The target is a DUF1653 domain-containing protein from Erysipelotrichaceae.

Target sequence: MDREIIAGKLYRHFKGNVYLIDGIGMDADNNAQVVLYRDVRQPNRTWVRSYDEFISEVDREKYPDVKQHYRFEEIPGVDESNIGKACLGCRKILQCLEIEESGCQYSMA

Starting minibinder sequence: PLSRATLERIARIALRHRRERGVEVAEMTVPDPVPAAEADPPDDGPQVVVDLVDGRMTVSAVERRQ

Folding the sequences together gives this model.
């Protein structure tokens, strides 16, 4: 039930993009956590969302044909140490990391 | 939608994270929300975009799409 999001690991969003987790932030005042993450092909922009939403399941009413269970799922066997300094932001980074370039995990039909 | 106070709290978290990694941030702003069509967010859930250009960090809520 409780998933752990690990900084430095790569996660695939159910629409197909791959994200690097830069870190987990915590607001000590209300014990809220946030996840900071970047698209590995567009690393100039950082996204932030609540930890609870990051680990949540795909909305099946909105995306009934998506096969992925969670909005973000860890890509096993790879982490930031596999990304060379010249590779982040590269159009071929998924090939370099030997990650399947599935462009979409939800049906277009 | 995210409140201004929540955005400022997230901004401080993001700023601390950058500085812990040695990234210099000279200025931080919290502008008005950015339309989803312009931001192109990963999905339709609530989220914040952080841009860092020339030592200036901006922290913006993304308006919900549909």

All structures and effects described here come from computation rather than experiment.

## Variant 1

Changing binder proline 42 to threonine and glutamine 47 to arginine makes predicted binding drop sharply. In the starting design, Pro42 rests against target Tyr19 and Trp47, and Gln47 also lies against that tryptophan. The variant cannot be placed reliably on the target. Losing a rigid proline beside aromatic rings may contribute, but the starting design remains the current lead without either replacement being isolated.

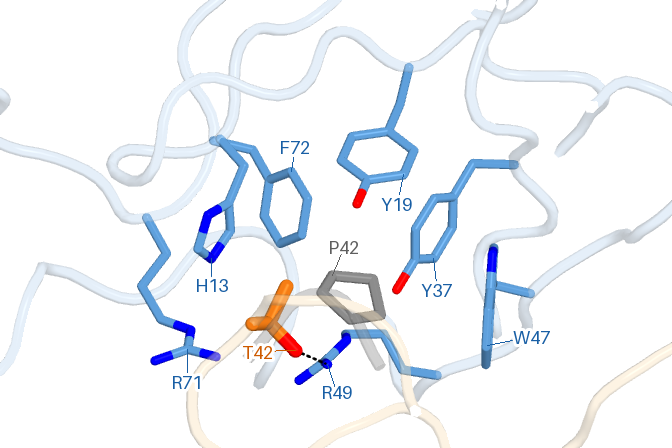
Proline 42 to threonine near target Tyr19 and Trp47, with the old side chain gray, the new one orange and target residues blue. These views use one predicted model apiece and draw its polar contacts as dashes; the discussion ignores those that don't recur across predictions.

## Variant 2

With proline 31 to valine, proline 41 to aspartate and valine 48 to isoleucine, predicted binding rises. Binder strand residue 48 keeps its backbone hydrogen bonding with target Val48, and the larger isoleucine adds nonpolar contact with it, a plausible benefit. Asp41 lies against target Trp47 as proline did, while position 31 makes no lasting contact. All three replacements carry forward.

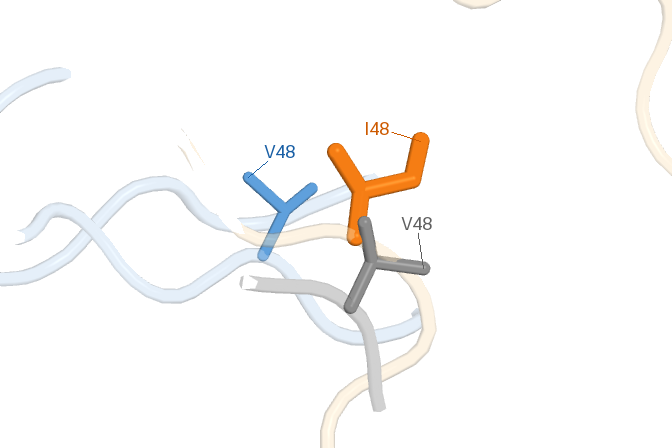
Valine 48 to isoleucine beside target Val48.

## Variant 3

Given arginine 9 to lysine, isoleucine 13 to valine and alanine 39 to glycine, the binder is expected to bind less readily. Lys9 preserves the salt bridges to target Asp27 and Asp29. In the same helix, Val13 still reaches target Leu36 but not Gly25, and loop residue 39 loses its faint contact with target Trp47. The smaller side chains probably cover less of the target.

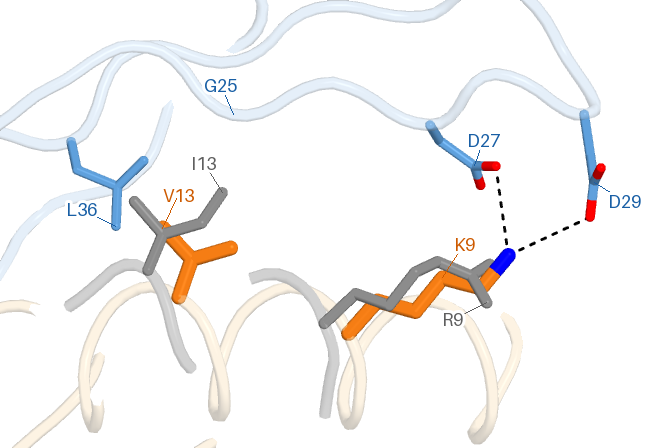
Arginine 9 to lysine and isoleucine 13 to valine, with target Gly25, Asp27, Asp29 and Leu36.

## Variant 4

The predicted affinity with arginine 21 to methionine, aspartate 41 to methionine and aspartate 44 to threonine comes out far behind the current lead. Helix residue 21 trades a salt bridge with target Glu80 for contact with Arg38, and Met41 leaves target Trp47. Thr44 gains a hydrogen bond to target Glu53, which apparently does not compensate.

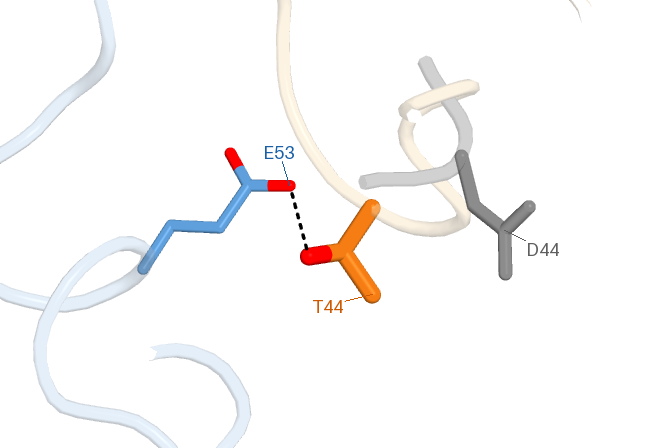
Aspartate 44 to threonine beside target Glu53, with the old binder laid onto the new pose.

## Variant 5

After isoleucine 10 to asparagine, aspartate 41 to arginine and aspartate 43 to tyrosine, modelled binding deteriorates severely. No dependable bound arrangement emerges. Binder Ile10 normally sits against target Val34 and Val48, a nonpolar patch likely to disfavor asparagine. The loop replacements also remove two negative charges near target arginines.

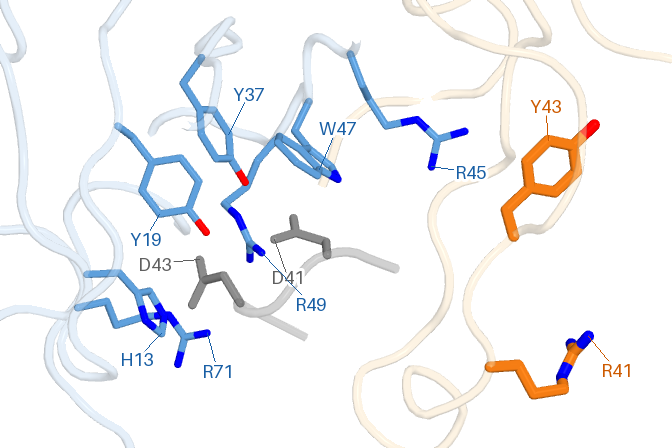
Aspartate 43 to tyrosine and aspartate 41 to arginine near target Trp47, Arg49 and Arg71, laid onto the earlier pose.

## Variant 6

Computed binding with alanine 39 to isoleucine and aspartate 41 to glutamate resembles that of the current lead. Ile39 lies more fully against target Trp47, while Glu41 exchanges that ring for a hydrogen bond to target Tyr37 and a salt bridge with Arg49. Binder Ser3 and Thr6 gain hydrogen bonds to target Asp29, but binder Arg9 loses its pairing with target Asp27. These shifts may offset each other, and neither replacement is kept.

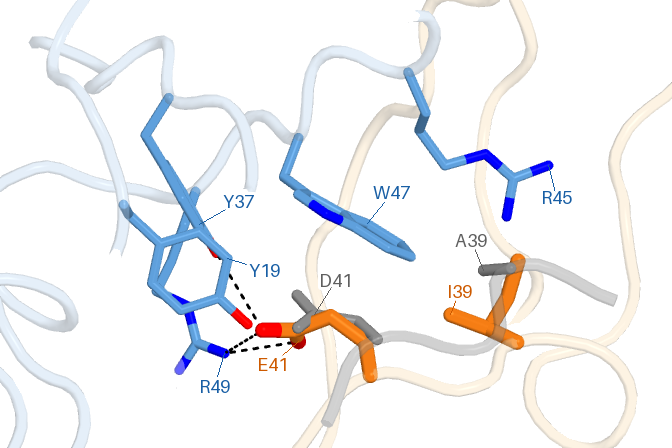
Aspartate 41 to glutamate and alanine 39 to isoleucine, with target Tyr37, Trp47 and Arg49.

## Variant 7

Changing arginine 18 to glutamate and aspartate 41 to tyrosine makes predicted binding fall steeply. Binder Arg18 lies against target Arg38, despite their like charges, and hydrogen-bonds to the backbone of target Pro43. Glu18 only grazes target Thr46, and the binder's Arg21 salt bridge disappears. Tyr41 keeps contact with target Trp47, so position 18 is the likelier cause.

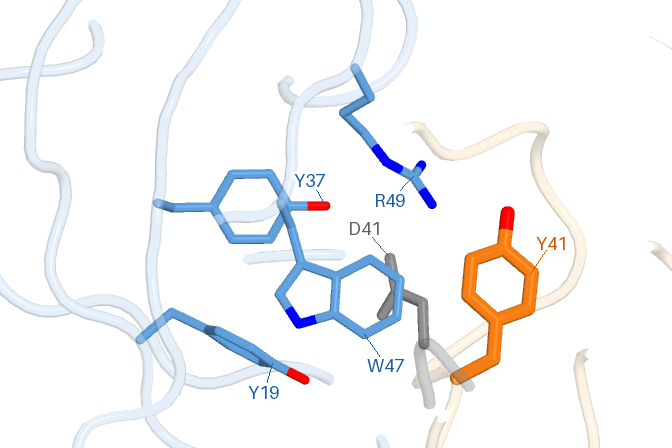
Aspartate 41 to tyrosine among target Tyr19, Tyr37, Trp47 and Arg49.

## Variant 8

With alanine 39 to valine and aspartate 40 to glutamate, predicted binding increases. Val39 sets a branched nonpolar side chain against target Trp47, whereas Glu40 stays peripheral. Binder Ser3 and Thr6 again hydrogen-bond to target Asp29. Variant 6 makes similar contacts without improving, so they do not fully explain the gain. This variant becomes the current lead.

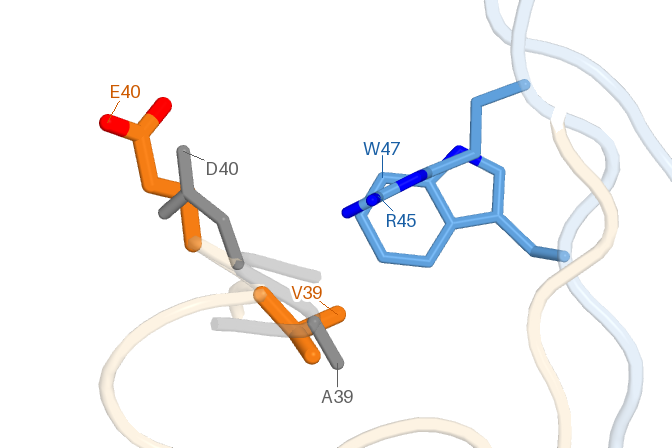
Aspartate 40 to glutamate and alanine 39 to valine beside target Arg45 and Trp47.

## Variant 9

Given aspartate 44 to glutamate and glutamine 47 to asparagine, the binder is expected to engage the target less readily. Glu44 exchanges a salt bridge with target Lys62 for one with Arg71, and also reaches target His13, Phe14 and Arg49. Asn47 keeps its backbone pairing but trades target Ser50 for Glu53. Binder Ser3, His17 and Arg18 each lose hydrogen bonding, which may outweigh the new loop contacts.

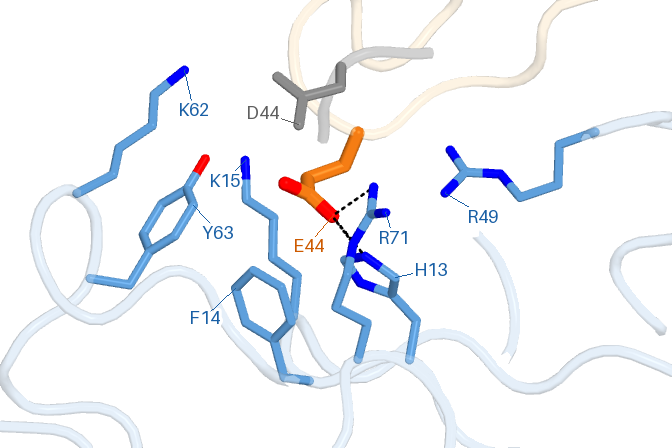
Aspartate 44 to glutamate among target His13, Phe14, Arg49, Lys62 and Arg71.

## Variant 10

The modelled affinity with arginine 9 to leucine and aspartate 43 to tryptophan falls well short of the current lead. The variant finds no reliable placement. In the lead, binder Arg9 hardly meets the target, whereas Asp43 contacts target His13, Phe14 and Arg49 and forms a salt bridge with Arg71. Together with variant 5, this suggests that position 43 accommodates bulky rings poorly.

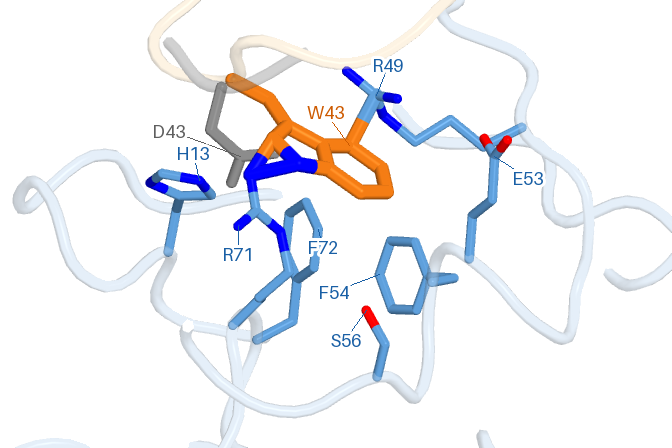
Aspartate 43 to tryptophan near target His13, Arg49 and Arg71.

## Variant 11

After glutamate 38 to glutamine, aspartate 41 to proline and aspartate 43 to glycine, predicted binding improves. Gln38 and Gly43 make no persistent contacts, and the restored Pro41 stays on target Trp47 without aspartate's salt bridge to Arg49. Binder Pro42 gains contact with that tryptophan, and Val39 with target Arg45. Proline's rigidity and glycine's flexibility may together seat the loop better, making its salt bridges dispensable. All three replacements carry forward.

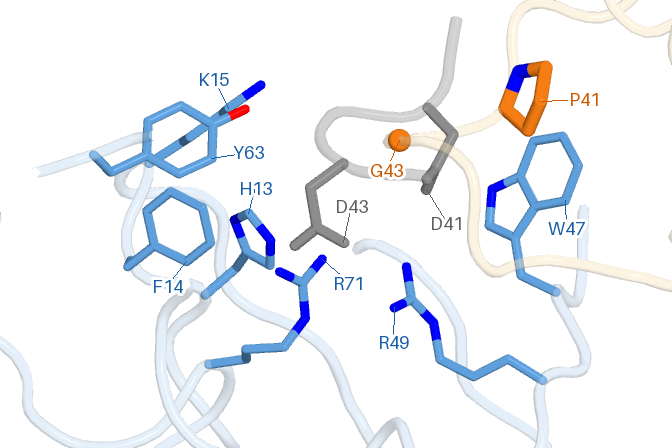
Aspartate 43 to glycine and aspartate 41 to proline, with target His13, Trp47, Arg49 and Arg71.

## Variant 12

Computed binding with leucine 2 to valine, histidine 17 to aspartate and aspartate 51 to asparagine trails the current lead by a wide margin. The bound position becomes uncertain. Binder Leu2 is marginal to the interface, but His17 rests on target Asp22, which would probably repel an aspartate. Neutral Asn51 also cannot keep the binder strand's salt bridge with target Arg45.

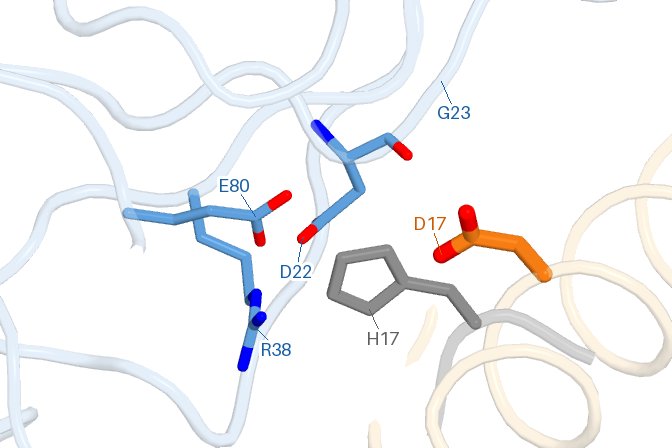
Histidine 17 to aspartate near target Asp22, Arg38 and Glu80.

## Variant 13

Changing histidine 17 to leucine and isoleucine 48 to valine makes predicted binding drop. Leu17 adds target Gly23 and Leu36 to its contact with Asp22, and binder Val48 keeps isoleucine's contacts. Binder Arg9 regains its salt bridges, but Ser3 loses its hydrogen bonds to target Asp29. The local contacts do not explain the decline.

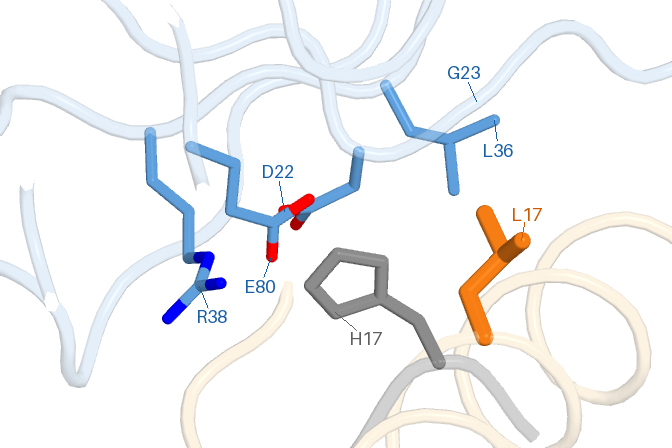
Histidine 17 to leucine beside target Asp22, Gly23 and Leu36.

## Variant 14

With arginine 18 to phenylalanine and glutamate 40 to glutamine, predicted binding falls greatly. In the current lead, Arg18 forms a salt bridge with target Asp22, lies against Arg38 and hydrogen-bonds to Thr46. Phe18 merely brushes that threonine, and the binder shifts. Position 40 remains peripheral, which points to the lost polar contacts of arginine.

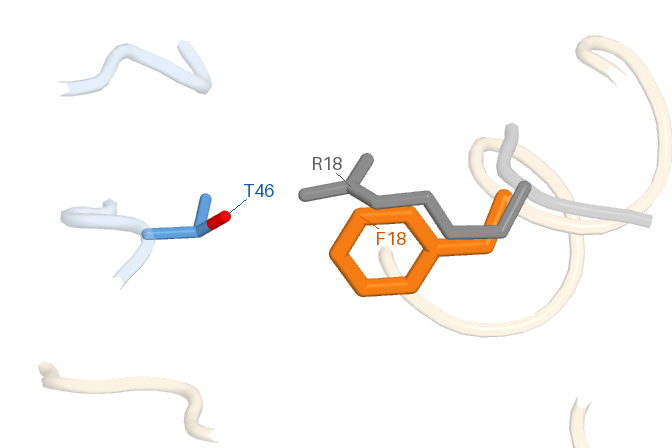
Arginine 18 to phenylalanine beside target Thr46, with the old binder laid onto the new pose.

## Variant 15

Given arginine 18 to leucine, valine 39 to aspartate and proline 42 to valine, the binder is expected to bind much less readily. Leu18 and Asp39 make no stable contacts, so position 39 gives up target Arg45 and Trp47. Val42 still meets the tryptophan but loses the backbone hydrogen bond to target Arg49. The binder moves, probably because both helix and loop lose anchors.

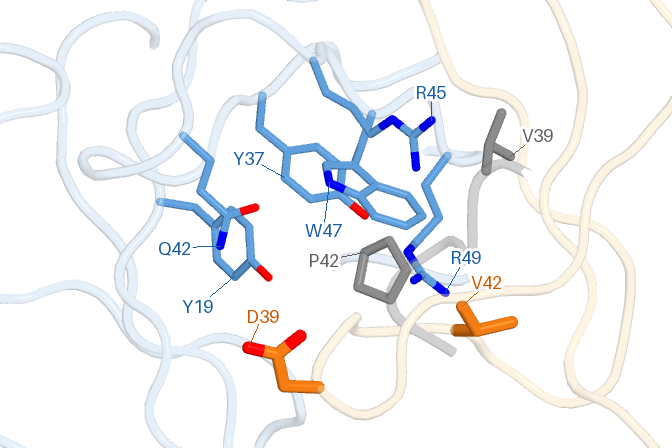
Proline 42 to valine and valine 39 to aspartate near target Arg45, Trp47 and Arg49.

## Variant 16

The predicted affinity with arginine 18 to glutamine, glutamate 40 to aspartate and isoleucine 48 to methionine comes out behind the current lead. Gln18 hydrogen-bonds to the backbone of target Pro43 but cannot form arginine's salt bridge, and binder Arg21 loses target Glu80. Positions 40 and 48 keep their contacts, so the loss probably begins at position 18.

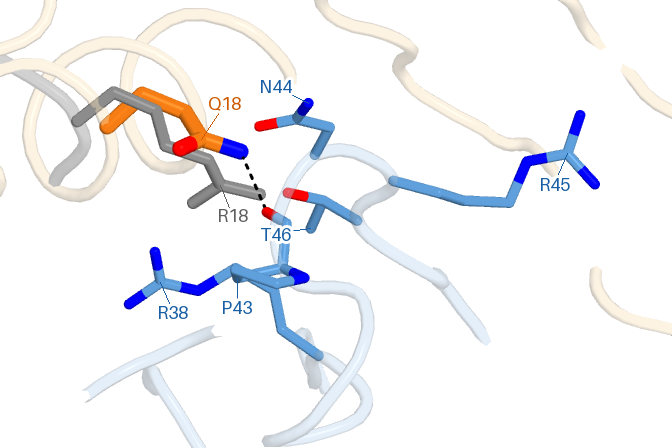
Arginine 18 to glutamine near target Arg38, Pro43 and Thr46, with the old binder laid onto the new pose.

## Final design

Variant 11 is the best design, with a confidently modelled interface and far stronger predicted binding than the start. It carries Val31, Gln38, Val39, Glu40, Gly43 and Ile48, with position 41 back at proline.

Final sequence: PLSRATLERIARIALRHRRERGVEVAEMTVVDPVPAAQVEPPGDGPQIVVDLVDGRMTVSAVERRQ

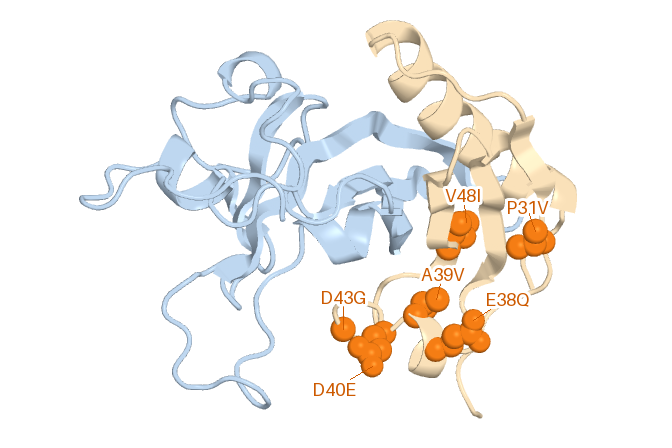
The final complex, with the target pale blue, the binder pale orange and side chains that differ from the start as orange spheres.

## What the predictions favor

The predictions favor a binder strand, residues 47 to 52, whose backbone pairs with target Asn44, Thr46 and Val48. Isoleucine suits binder position 48, and Asp51 complements target Arg45. Target Trp47 is best surrounded by compact nonpolar side chains, here Val39, Pro41, Pro42, Pro46 and Val49, with a small glycine at binder position 43.

On the binder helix, Ile10 and Ile13 cover the patch of target Val34, Leu36 and Val48. Binder His17 and Arg18 meet target Asp22, Arg21 pairs with target Glu80, and Ser3 and Thr6 hydrogen-bond to target Asp29. Arg18 has the most consistent support, since every variant lacking it has weaker predicted binding.

The predictions disfavor bulky rings at binder position 43, polar residues at 10, acidic residues at 17 or 39, and replacing Pro42. These preferences are inferred from combined replacements, and extra loop salt bridges do not reliably improve predicted binding.